Target, a type II toxin-antitoxin mRNA interferase toxin of the RelE/StbE family, from bacteria: MSLRWTRTALADLDAIFAAIAQDRPRAAERVIMALLSLGGGLLRHPRQGRPGRLHQTRELAAPRLPYVIVYALSPSLIDVETDVTILRVVHGAMRWPPEVPPQ
Starting binder, an antibody Fv with heavy and light variable domains: VH: EVQLVESGPALVKPTQTLTLTCSFSGFSLSDSYVIVSWIRQPPGKALEWLALIFTDDAEDYITYSSSLKTRLTISKDTSKSQVVLTMTNMDPVDTATYYCARDDLSDDSTNEDFDLWGRGTLVTVSS VL: QPVLTQPPSASGTPGQRVTISCSGSSSNSGYYGVSWYQQVPGTAPKLLIYGNNKRPSGVPDRFSGSKSATSASLAISGLQSEDEADYYCAARYLIGEIYYVFGGGTKLTVL

Predicted structure:
């Protein structure tokens, strides 16, 4: 089993950091650490998120933060373990899914 | 008075496992947004970052130096105000002074990296 | 993880201005900026500069830092004999995971 952040998900984290850090750089660090830790927890509990609005995705809402981790599960070809791919980190008020699925 | 103190063996034989403890006073890991790192320095050589731990009540966030990650384990014991580093398969090239250091995220008015260091502990790896 | 490169040595005479460079790969952006540490032999490192150009309380204003797109620099003006030490740059990276990188260090000699 594995956990991977897509390039787009990493860009989402960067944008979240930049928006907060303009005024509160230490708060921006704490938010990014919380989101990284939450995403890492999907290795232990891959199905903890709800079925996602986008087909074949799941969504994990961050406690106490206005963010949602959008991710996909895929079976491993070698064993019965599950691979986790984090696709996006979106603000809870953001229109989701967009017209074209994220890459 | 806020302090970090490293402790561990001064001498380790090749292939043995090193365990180092960083003990804190003057603050609590459970009440602070604090990153604790381990950094080493071989005699006459450069500082090398090894590992960090950051925690809240639910989950620890941990990263390791990419070149050493298969040999390192970092953990905390909040009740003892300690962070512990374990390094496996020690070799004479691992002879160094080992430091723990703090980066405090609790106050938005500061943006200092390692503002507090322990005094370091020398570990010699020799037959 | 990227590499931060510093000259292995630098020198100056009392009263002069000395600069020490710190350069990284093109992917080495450092979101929290570059920090600089002074290490007197036999002691732990001490923070001199954080966030590229900010000084902690108690650090004299003759120490200054700057950063361009490709490198960072520590400047020491009014050089004094007690400035003879090793100097390290460092950066913290955030994208994907959080980690630190130290430069190779610069031994400053005061002639």
């Amino acid at each position: 089993m594995s956990l991977r952040w897509t390039r787009t998900a990493l860009a989402d984290l960067d944008a979240i950091f930049a928006a907060i850090a303009q005024d509160r750089p230490r708060a921006a660090e704490r938010v990014i650490m919380a989101l990284l830790s939450l995403g890492g927890g999907l290795l232990r509990h891959p199905r903890q998120g709800r079925p996602g609005r986008l087909h074949q995705t799941r969504e994990l809402a961050a406690p106490r933060l206005p963010y949602v981790i959008v991710y996909a599960l895929s079976p491993s070809l070698i064993d019965v373990e599950t691979d986790v791919t984090i696709l996006r980190v979106v603000h809870g008020a953001m229109r989701w899914p967009p017209e074209v699925p994220p890459q | 008075e806020v302090q970090l103190v490293e402790s561990g063996p001064a001498l380790v034989k090749p292939t043995q496992t090193l365990t180092l403890t960083c003990s804190f006073s003057g603050f609590s890991l459970s009440d602070s947004y604090v990153i604790v790192s381990w950094i080493r320095q071989p005699p006459g050589k450069a500082l090398e970052w090894l590992a960090l731990i950051f925690t809240d009540d639910a989950e620890d966030y941990i990263t390791y130096s990419s070149s050493l990650k298969t040999r390192l384990t970092i953990s905390k014991d909040t009740s003892k105000s300690q962070v512990v580093l374990t390094m496996t398969n020690m070799d004479p090239v691992d002879t160094a002074t080992y430091y723990c250091a703090r980066d405090d995220l609790s106050d938005d008015s500061t943006n200092e990296d390692f503002d507090l260091w322990g005094r370091g502990t020398l570990v010699t790896v020799s037959s | 993880q990227p590499v931060l490169t510093q000259p292995p040595s630098a020198s100056g005479t009392p009263g002069q201005r000395v600069t020490i460079s710190c350069s990284g790969s093109s992917s080495n952006s450092g979101y929290y900026g570059v920090s600089w540490y002074q290490q007197v032999p036999g002691t732990a490192p001490k923070l001199l500069i954080y966030g590229n150009n900010k000084r902690p309380s108690g650090v004299p204003d003759r120490f200054s830092g700057s950063k361009s797109a490709t490198s960072a620099s520590l400047a020491i003006s009014g050089l004094q004999s007690e400035d003879e030490a090793d100097y390290y740059c460092a950066a913290r990276y955030l994208i994907g995971e959080i980690y630190y990188v130290f430069g190779g260090g610069t031994k400053l000699t005061v002639l």

Nothing in these notes was made or tested at the bench: every structure and every binding effect is a computed prediction. Binder residues are numbered sequentially along each chain.

The site lay mostly on target helices. L10, L13, D14 and F17 lined one stretch, and R26 through S37 formed another that mixed arginines with greasy residues such as M33 and L36. G41 and R44 lay further along, with W5 on a strand and P63 and R64 in a loop. In the starting model, heavy-chain Y33, I35, F54 and Y61 covered R30, M33, L36 and S37. Heavy-chain E59 paired with R44, and the acidic third heavy-chain loop (CDR-H3) faced R26 and R30. Light-chain Y31, Y32, L94, I95 and I98 covered the greasy side, while light-chain R92 paired with target E29.

Round 1 tried heavy-chain S106Y + D107L, both in CDR-H3. Relative to the starting design, the pair was likely strongly detrimental to binding the target. S106 had only grazed R30, and D107 only grazed R26. The variant gave no reliable placement for either new side chain, so the contacts could not explain the drop. Losing a negative charge near R26 may have contributed, but the two mutations were not separated. The starting design stayed the best so far.

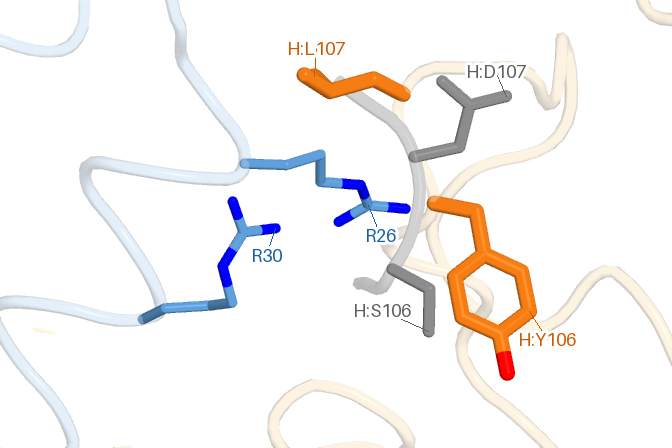
Heavy-chain S106Y and D107L laid onto the earlier design's pose, with target R26 and R30; old side chains are gray, new ones orange and target residues blue. The close-ups each come from a single predicted structure, whose polar contacts are dashed; the text counts only contacts that most of the models share.

Round 2 took heavy-chain E112G, near the end of CDR-H3: a mutation predicted to strengthen binding to the target. E112 had made a backbone hydrogen bond to R26, and G112 kept only a slight contact there. Elsewhere, the S106 backbone gained a hydrogen bond to R30, and light-chain Y31 reached I32. Glycine's small size may have let the loop settle differently. E112G was carried forward in the best design so far.

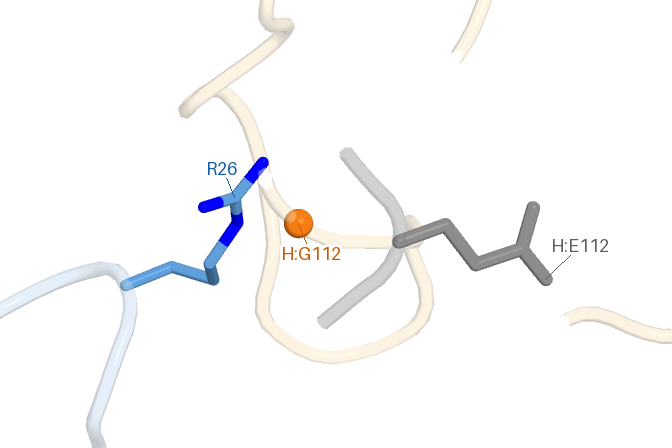
Heavy-chain E112G, with target R26.

Round 3 put light-chain G96I into the third light-chain loop (CDR-L3). With it installed, the binder was predicted to prove inferior. G96 had lightly touched W5 and L10; I96 lightly touched L10 and L36 instead. Heavy-chain Y61 lost M33, light-chain Y31 lost I32, and light-chain Y32 lost E29. The added bulk probably disturbed these neighbors. The mutation was dropped.

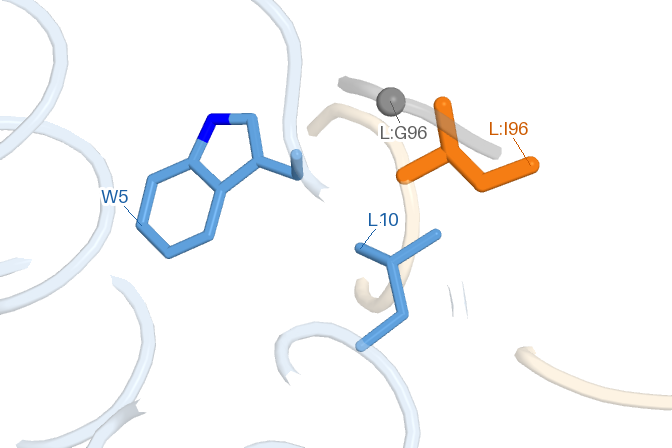
Light-chain G96I, with target W5 and L10.

Round 4 tested heavy-chain D108N in CDR-H3. The variant's predicted grip on the target neither tightened nor loosened. D108 had lain against R24 and R26, with a side-chain hydrogen bond to the R26 backbone; N108 held no steady contact. The S106 backbone bond to R30 also went, but D107 formed a salt bridge with R30. That new charge pairing may have offset the losses. The best design so far kept D108.

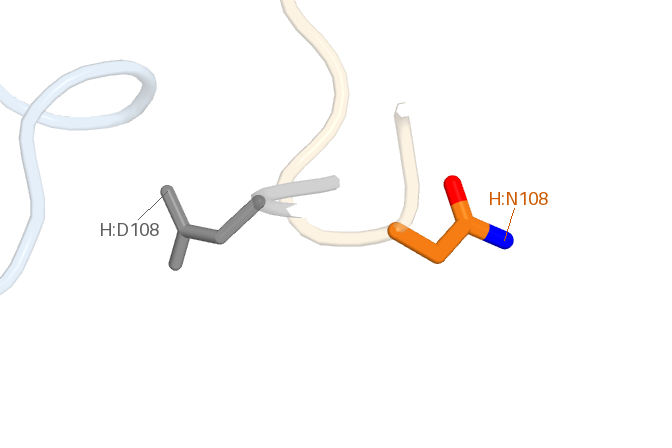
Heavy-chain D108N, with the old binder laid onto the new pose; no target residue is close enough to be drawn.

Round 5 tried heavy-chain T110E, also in CDR-H3, which was likely neutral for binding relative to the best design so far. T110 had grazed R26, and E110 found no steady partner despite its negative charge. D107 again gained a salt bridge with R30, while S106 lost its backbone bond to R30 and D108 lost its contacts with R24 and R26. Here too, one charge pairing may have replaced others. T110 stayed.

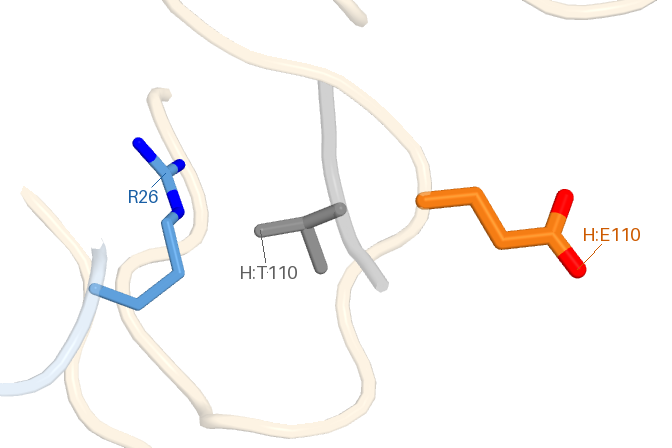
Heavy-chain T110E, with target R26.

Round 6 brought light-chain L94F in CDR-L3, a mutation predicted to leave binding to the target as it was. L94 had rested on L10 and L36; F94 covered both and added L13. Both side chains are nonpolar and suit a leucine-rich patch, which probably explains why the swap was tolerated. The extra contact brought no predicted gain, and L94 was kept.

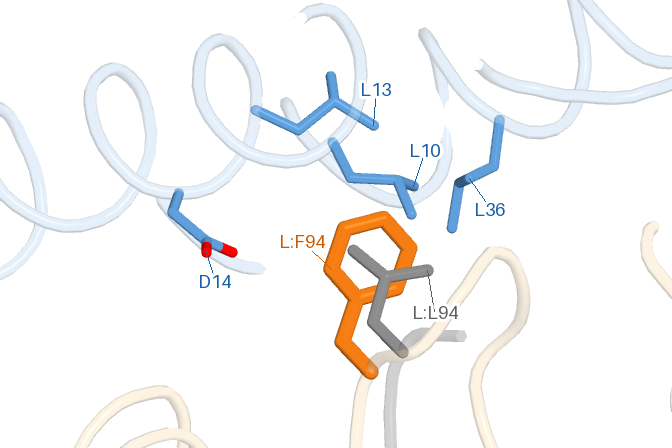
Light-chain L94F, with target L10, L13, D14 and L36.

Round 7 combined heavy-chain I35M, in the first heavy-chain loop, with heavy-chain L105Q in CDR-H3. With both installed, the binder was predicted to prove far inferior. I35 had sat against M33, while L105 had covered E29 and R30 and made a backbone hydrogen bond to R30. Neither replacement could be placed reliably. Glutamine's polarity is a plausible liability where leucine had been, but the pair does not show which mutation did the harm. Both were dropped.

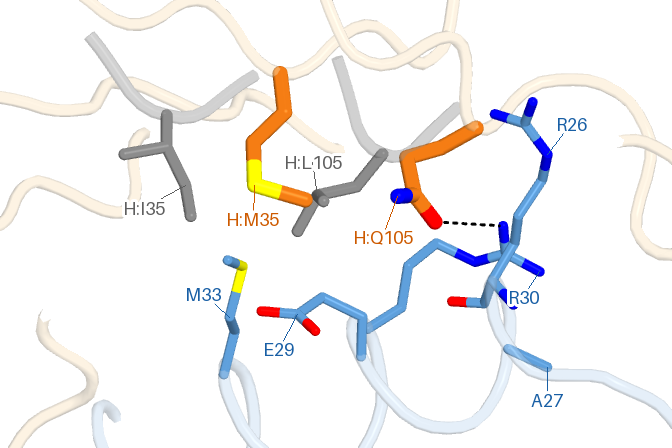
Heavy-chain I35M and L105Q, with target R26, A27, E29, R30 and M33.

Round 8 tried heavy-chain Y61E in the second heavy-chain loop (CDR-H2). The variant's predicted grip on the target loosened greatly. Y61 had covered M33, L36 and S37; E61 kept no steady contact, and the whole pose shifted. Heavy-chain Y33 and L105 picked up M33, but I35 lost it. A charged side chain was probably a poor substitute for an aromatic ring beside M33 and L36. Y61 stayed.

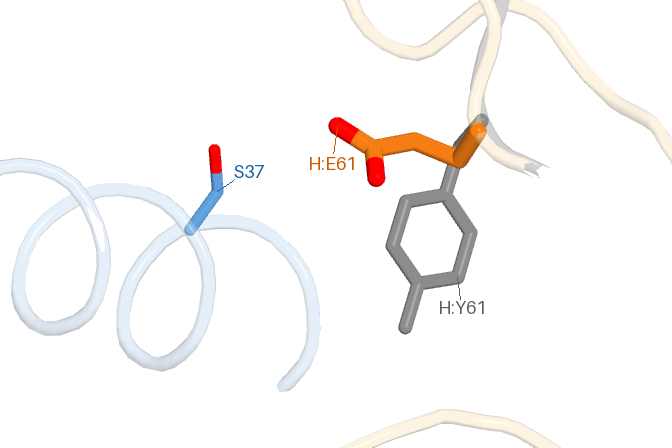
Heavy-chain Y61E, with the old binder laid onto the new pose and target S37 drawn.

Round 9 tested light-chain I95L in CDR-L3, likely neutral for binding relative to the best design so far. I95 had no steady contact in that model, and L95 only grazed L10. The two side chains are similar in size and equally nonpolar, so little change was to be expected. I95 was retained.

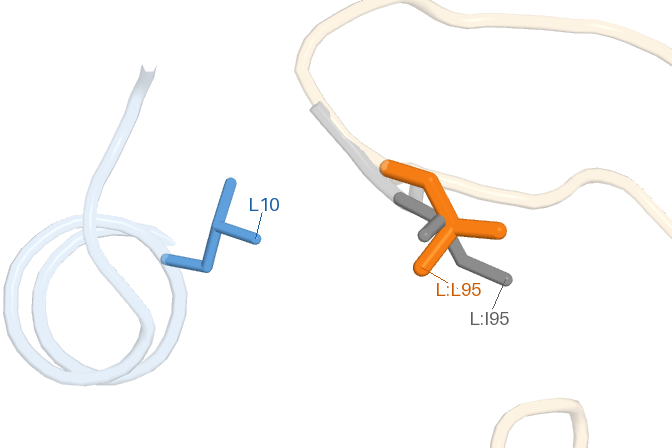
Light-chain I95L, with target L10.

Round 10 joined heavy-chain E59Y, in CDR-H2, to light-chain G96V, in CDR-L3; together they were predicted to leave binding to the target as it was. E59 had paired with R44 and made a backbone hydrogen bond to S37. Y59 instead spread over A34, S37, L38 and P63, with a side-chain hydrogen bond to the P63 backbone. V96 settled on L10, but heavy-chain Y61 lost M33. The aromatic contacts may have compensated for the lost charge pairing, though neither mutation's share is known. Neither was carried forward.

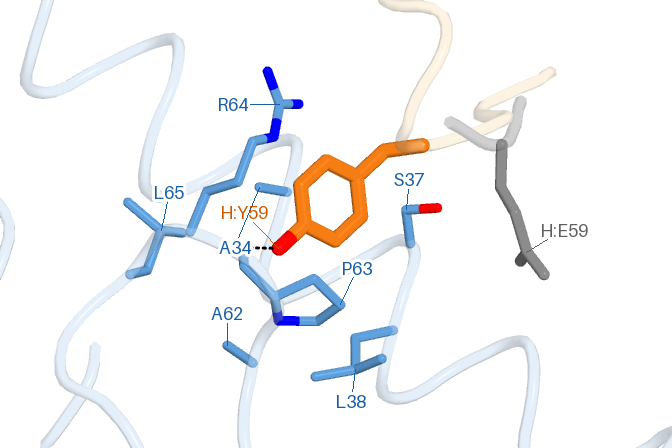
Heavy-chain E59Y, with target A34, S37, L38, A62, P63, R64 and L65.

Round 11 paired heavy-chain Y61F, in CDR-H2, with light-chain Y31E, in the first light-chain loop. With both installed, the binder was predicted to prove inferior. F61 kept L36 but lost M33 and S37. E31 lost the contacts Y31 had made with F17 and I32. Replacing an aromatic ring with a charge beside those greasy residues may have hurt, but the loss cannot be assigned to either mutation. Both tyrosines stayed.

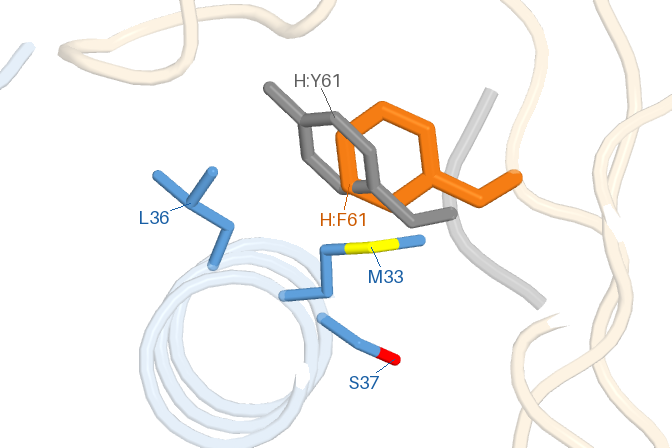
Heavy-chain Y61F, with target M33, L36 and S37.

Round 12 combined heavy-chain D56N, in CDR-H2, with light-chain G33L, in the first light-chain loop. The variant's predicted grip on the target tightened. Neither original residue had a steady contact; N56 now grazed M33, A34 and S37, and L33 grazed E29. The pose shifted, giving heavy-chain Y33 contact with M33 and L105 contact with R26, at the cost of the D103 salt bridge with R26. Removing a charge beside M33 and A34 may have helped, but the pair was not separated. Both mutations entered the best design so far.

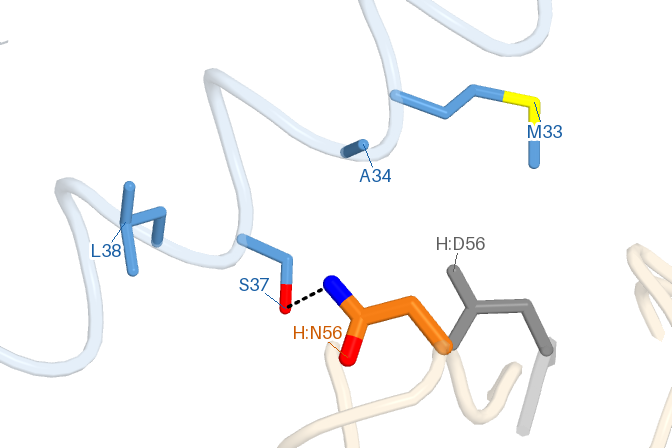
Heavy-chain D56N, with target M33, A34, S37 and L38.

Round 13 returned to light-chain position 96 with G96N, likely detrimental to binding relative to the best design so far. G96 had lightly touched W5, L10, L13 and L36; N96 kept only L10 and L36. A new salt bridge between heavy-chain D103 and R26 did not rescue the prediction. A bulkier, polar side chain probably fitted poorly among leucines. G96 stayed.

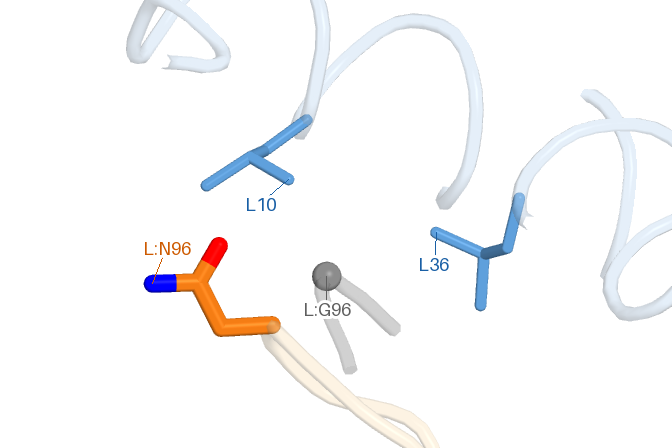
Light-chain G96N, with target L10 and L36.

Round 14 tried heavy-chain Y61D, in CDR-H2, with heavy-chain S106V, in CDR-H3, a pair predicted to weaken binding to the target severely. Y61 had covered L36 and S37, and S106 had grazed R30. Neither new side chain could be placed reliably. Aspartate is small and charged, a likely handicap beside L36, but the contribution of S106V remains unknown. Both were dropped.

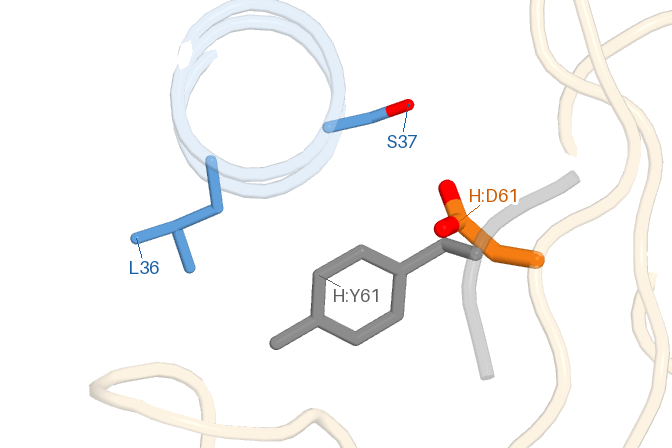
Heavy-chain Y61D, with target L36 and S37.

Round 15 tested heavy-chain Y61Q alone. With it installed, the binder was predicted to prove inferior. Q61 held no steady contact where Y61 had covered L36 and S37. The pose shifted, and heavy-chain I35 lost M33, although D103 regained its salt bridge with R26. Glutamine carries no charge, so the loss of aromatic, greasy surface is the likelier reason. Y61 was kept again.

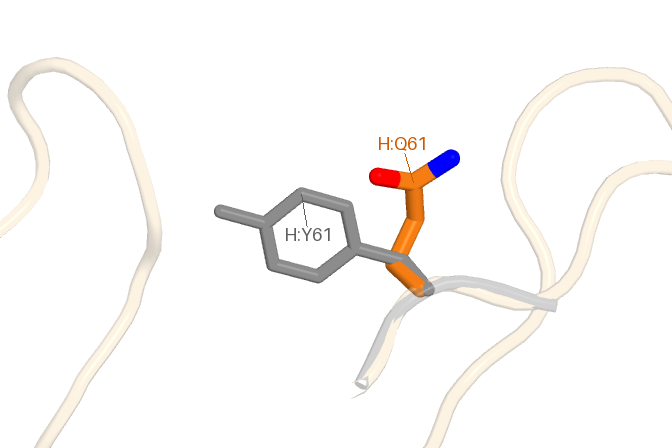
Heavy-chain Y61Q, with the old binder laid onto the new pose; no target residue is close enough to be drawn.

Round 16 tried heavy-chain D57E in CDR-H2, and the variant's predicted grip on the target tightened. D57 had already formed a salt bridge with R64, and E57 preserved it with a longer side chain of the same charge. Neighboring N56 now rested on A34. Several other contacts disappeared, including the E59 hydrogen bond to the G41 backbone, so the contacts only partly explain the gain. D57E was carried forward.

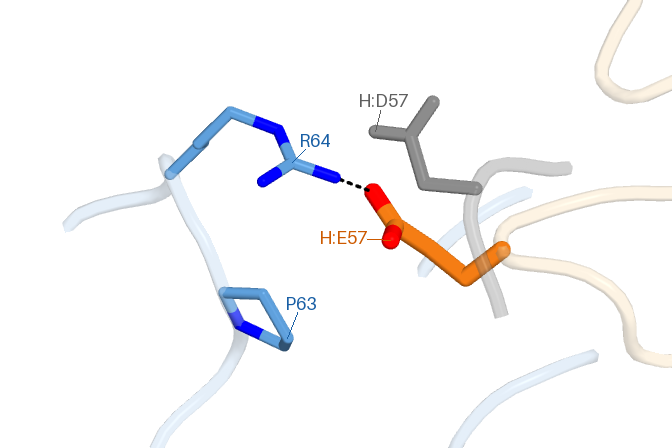
Heavy-chain D57E, with target P63 and R64.

The overall best was therefore the design from round 16, carrying heavy-chain D56N, D57E and E112G with light-chain G33L. It was predicted to bind far better than the starting design.

Final binder, heavy and light variable domains: VH: EVQLVESGPALVKPTQTLTLTCSFSGFSLSDSYVIVSWIRQPPGKALEWLALIFTNEAEDYITYSSSLKTRLTISKDTSKSQVVLTMTNMDPVDTATYYCARDDLSDDSTNGDFDLWGRGTLVTVSS VL: QPVLTQPPSASGTPGQRVTISCSGSSSNSGYYLVSWYQQVPGTAPKLLIYGNNKRPSGVPDRFSGSKSATSASLAISGLQSEDEADYYCAARYLIGEIYYVFGGGTKLTVL

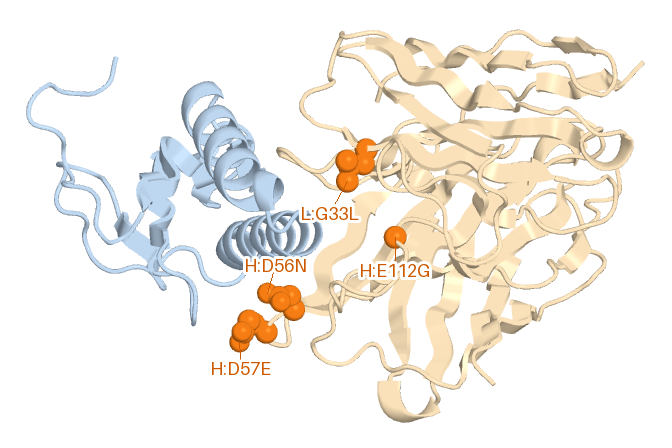
The whole final complex, with the target pale blue, the binder pale orange and the side chains that differ from the start shown as orange spheres.

Taken together, the predictions favor a binder that covers the greasy helix surface and answers the arginines around it with acids. Heavy-chain position 61 gave the clearest lesson: tyrosine suited L36 and S37, and glutamate or glutamine alone was predicted to cost binding. Aspartate and phenylalanine also fared worse there, but each came with a second mutation. Heavy-chain I35 and L105 are best left nonpolar until I35M and L105Q have been tried separately.

Around the rim, an acid at heavy-chain 57 suited R64, with glutamate favored over aspartate. Glutamate at heavy-chain 59 paired with R44, though tyrosine was tolerated alongside light-chain G96V. In CDR-H3, glycine at 112 was favored, and D108N and T110E were tolerated. Changes at 106 and 107 appeared only in pairs that fared badly, so caution is reasonable there.

On the light chain, nonpolar side chains at 94 and 95 suited the leucine-rich patch, and R92 answered E29. Glycine at 96 was the safest choice: isoleucine and asparagine were predicted to hurt, while valine was tolerated only alongside E59Y. Tyrosine at 31 suited F17, and a charge there is best avoided, though that was tested only with Y61F. Heavy-chain N56 and light-chain L33 are favored as a pair, with their separate contributions still open.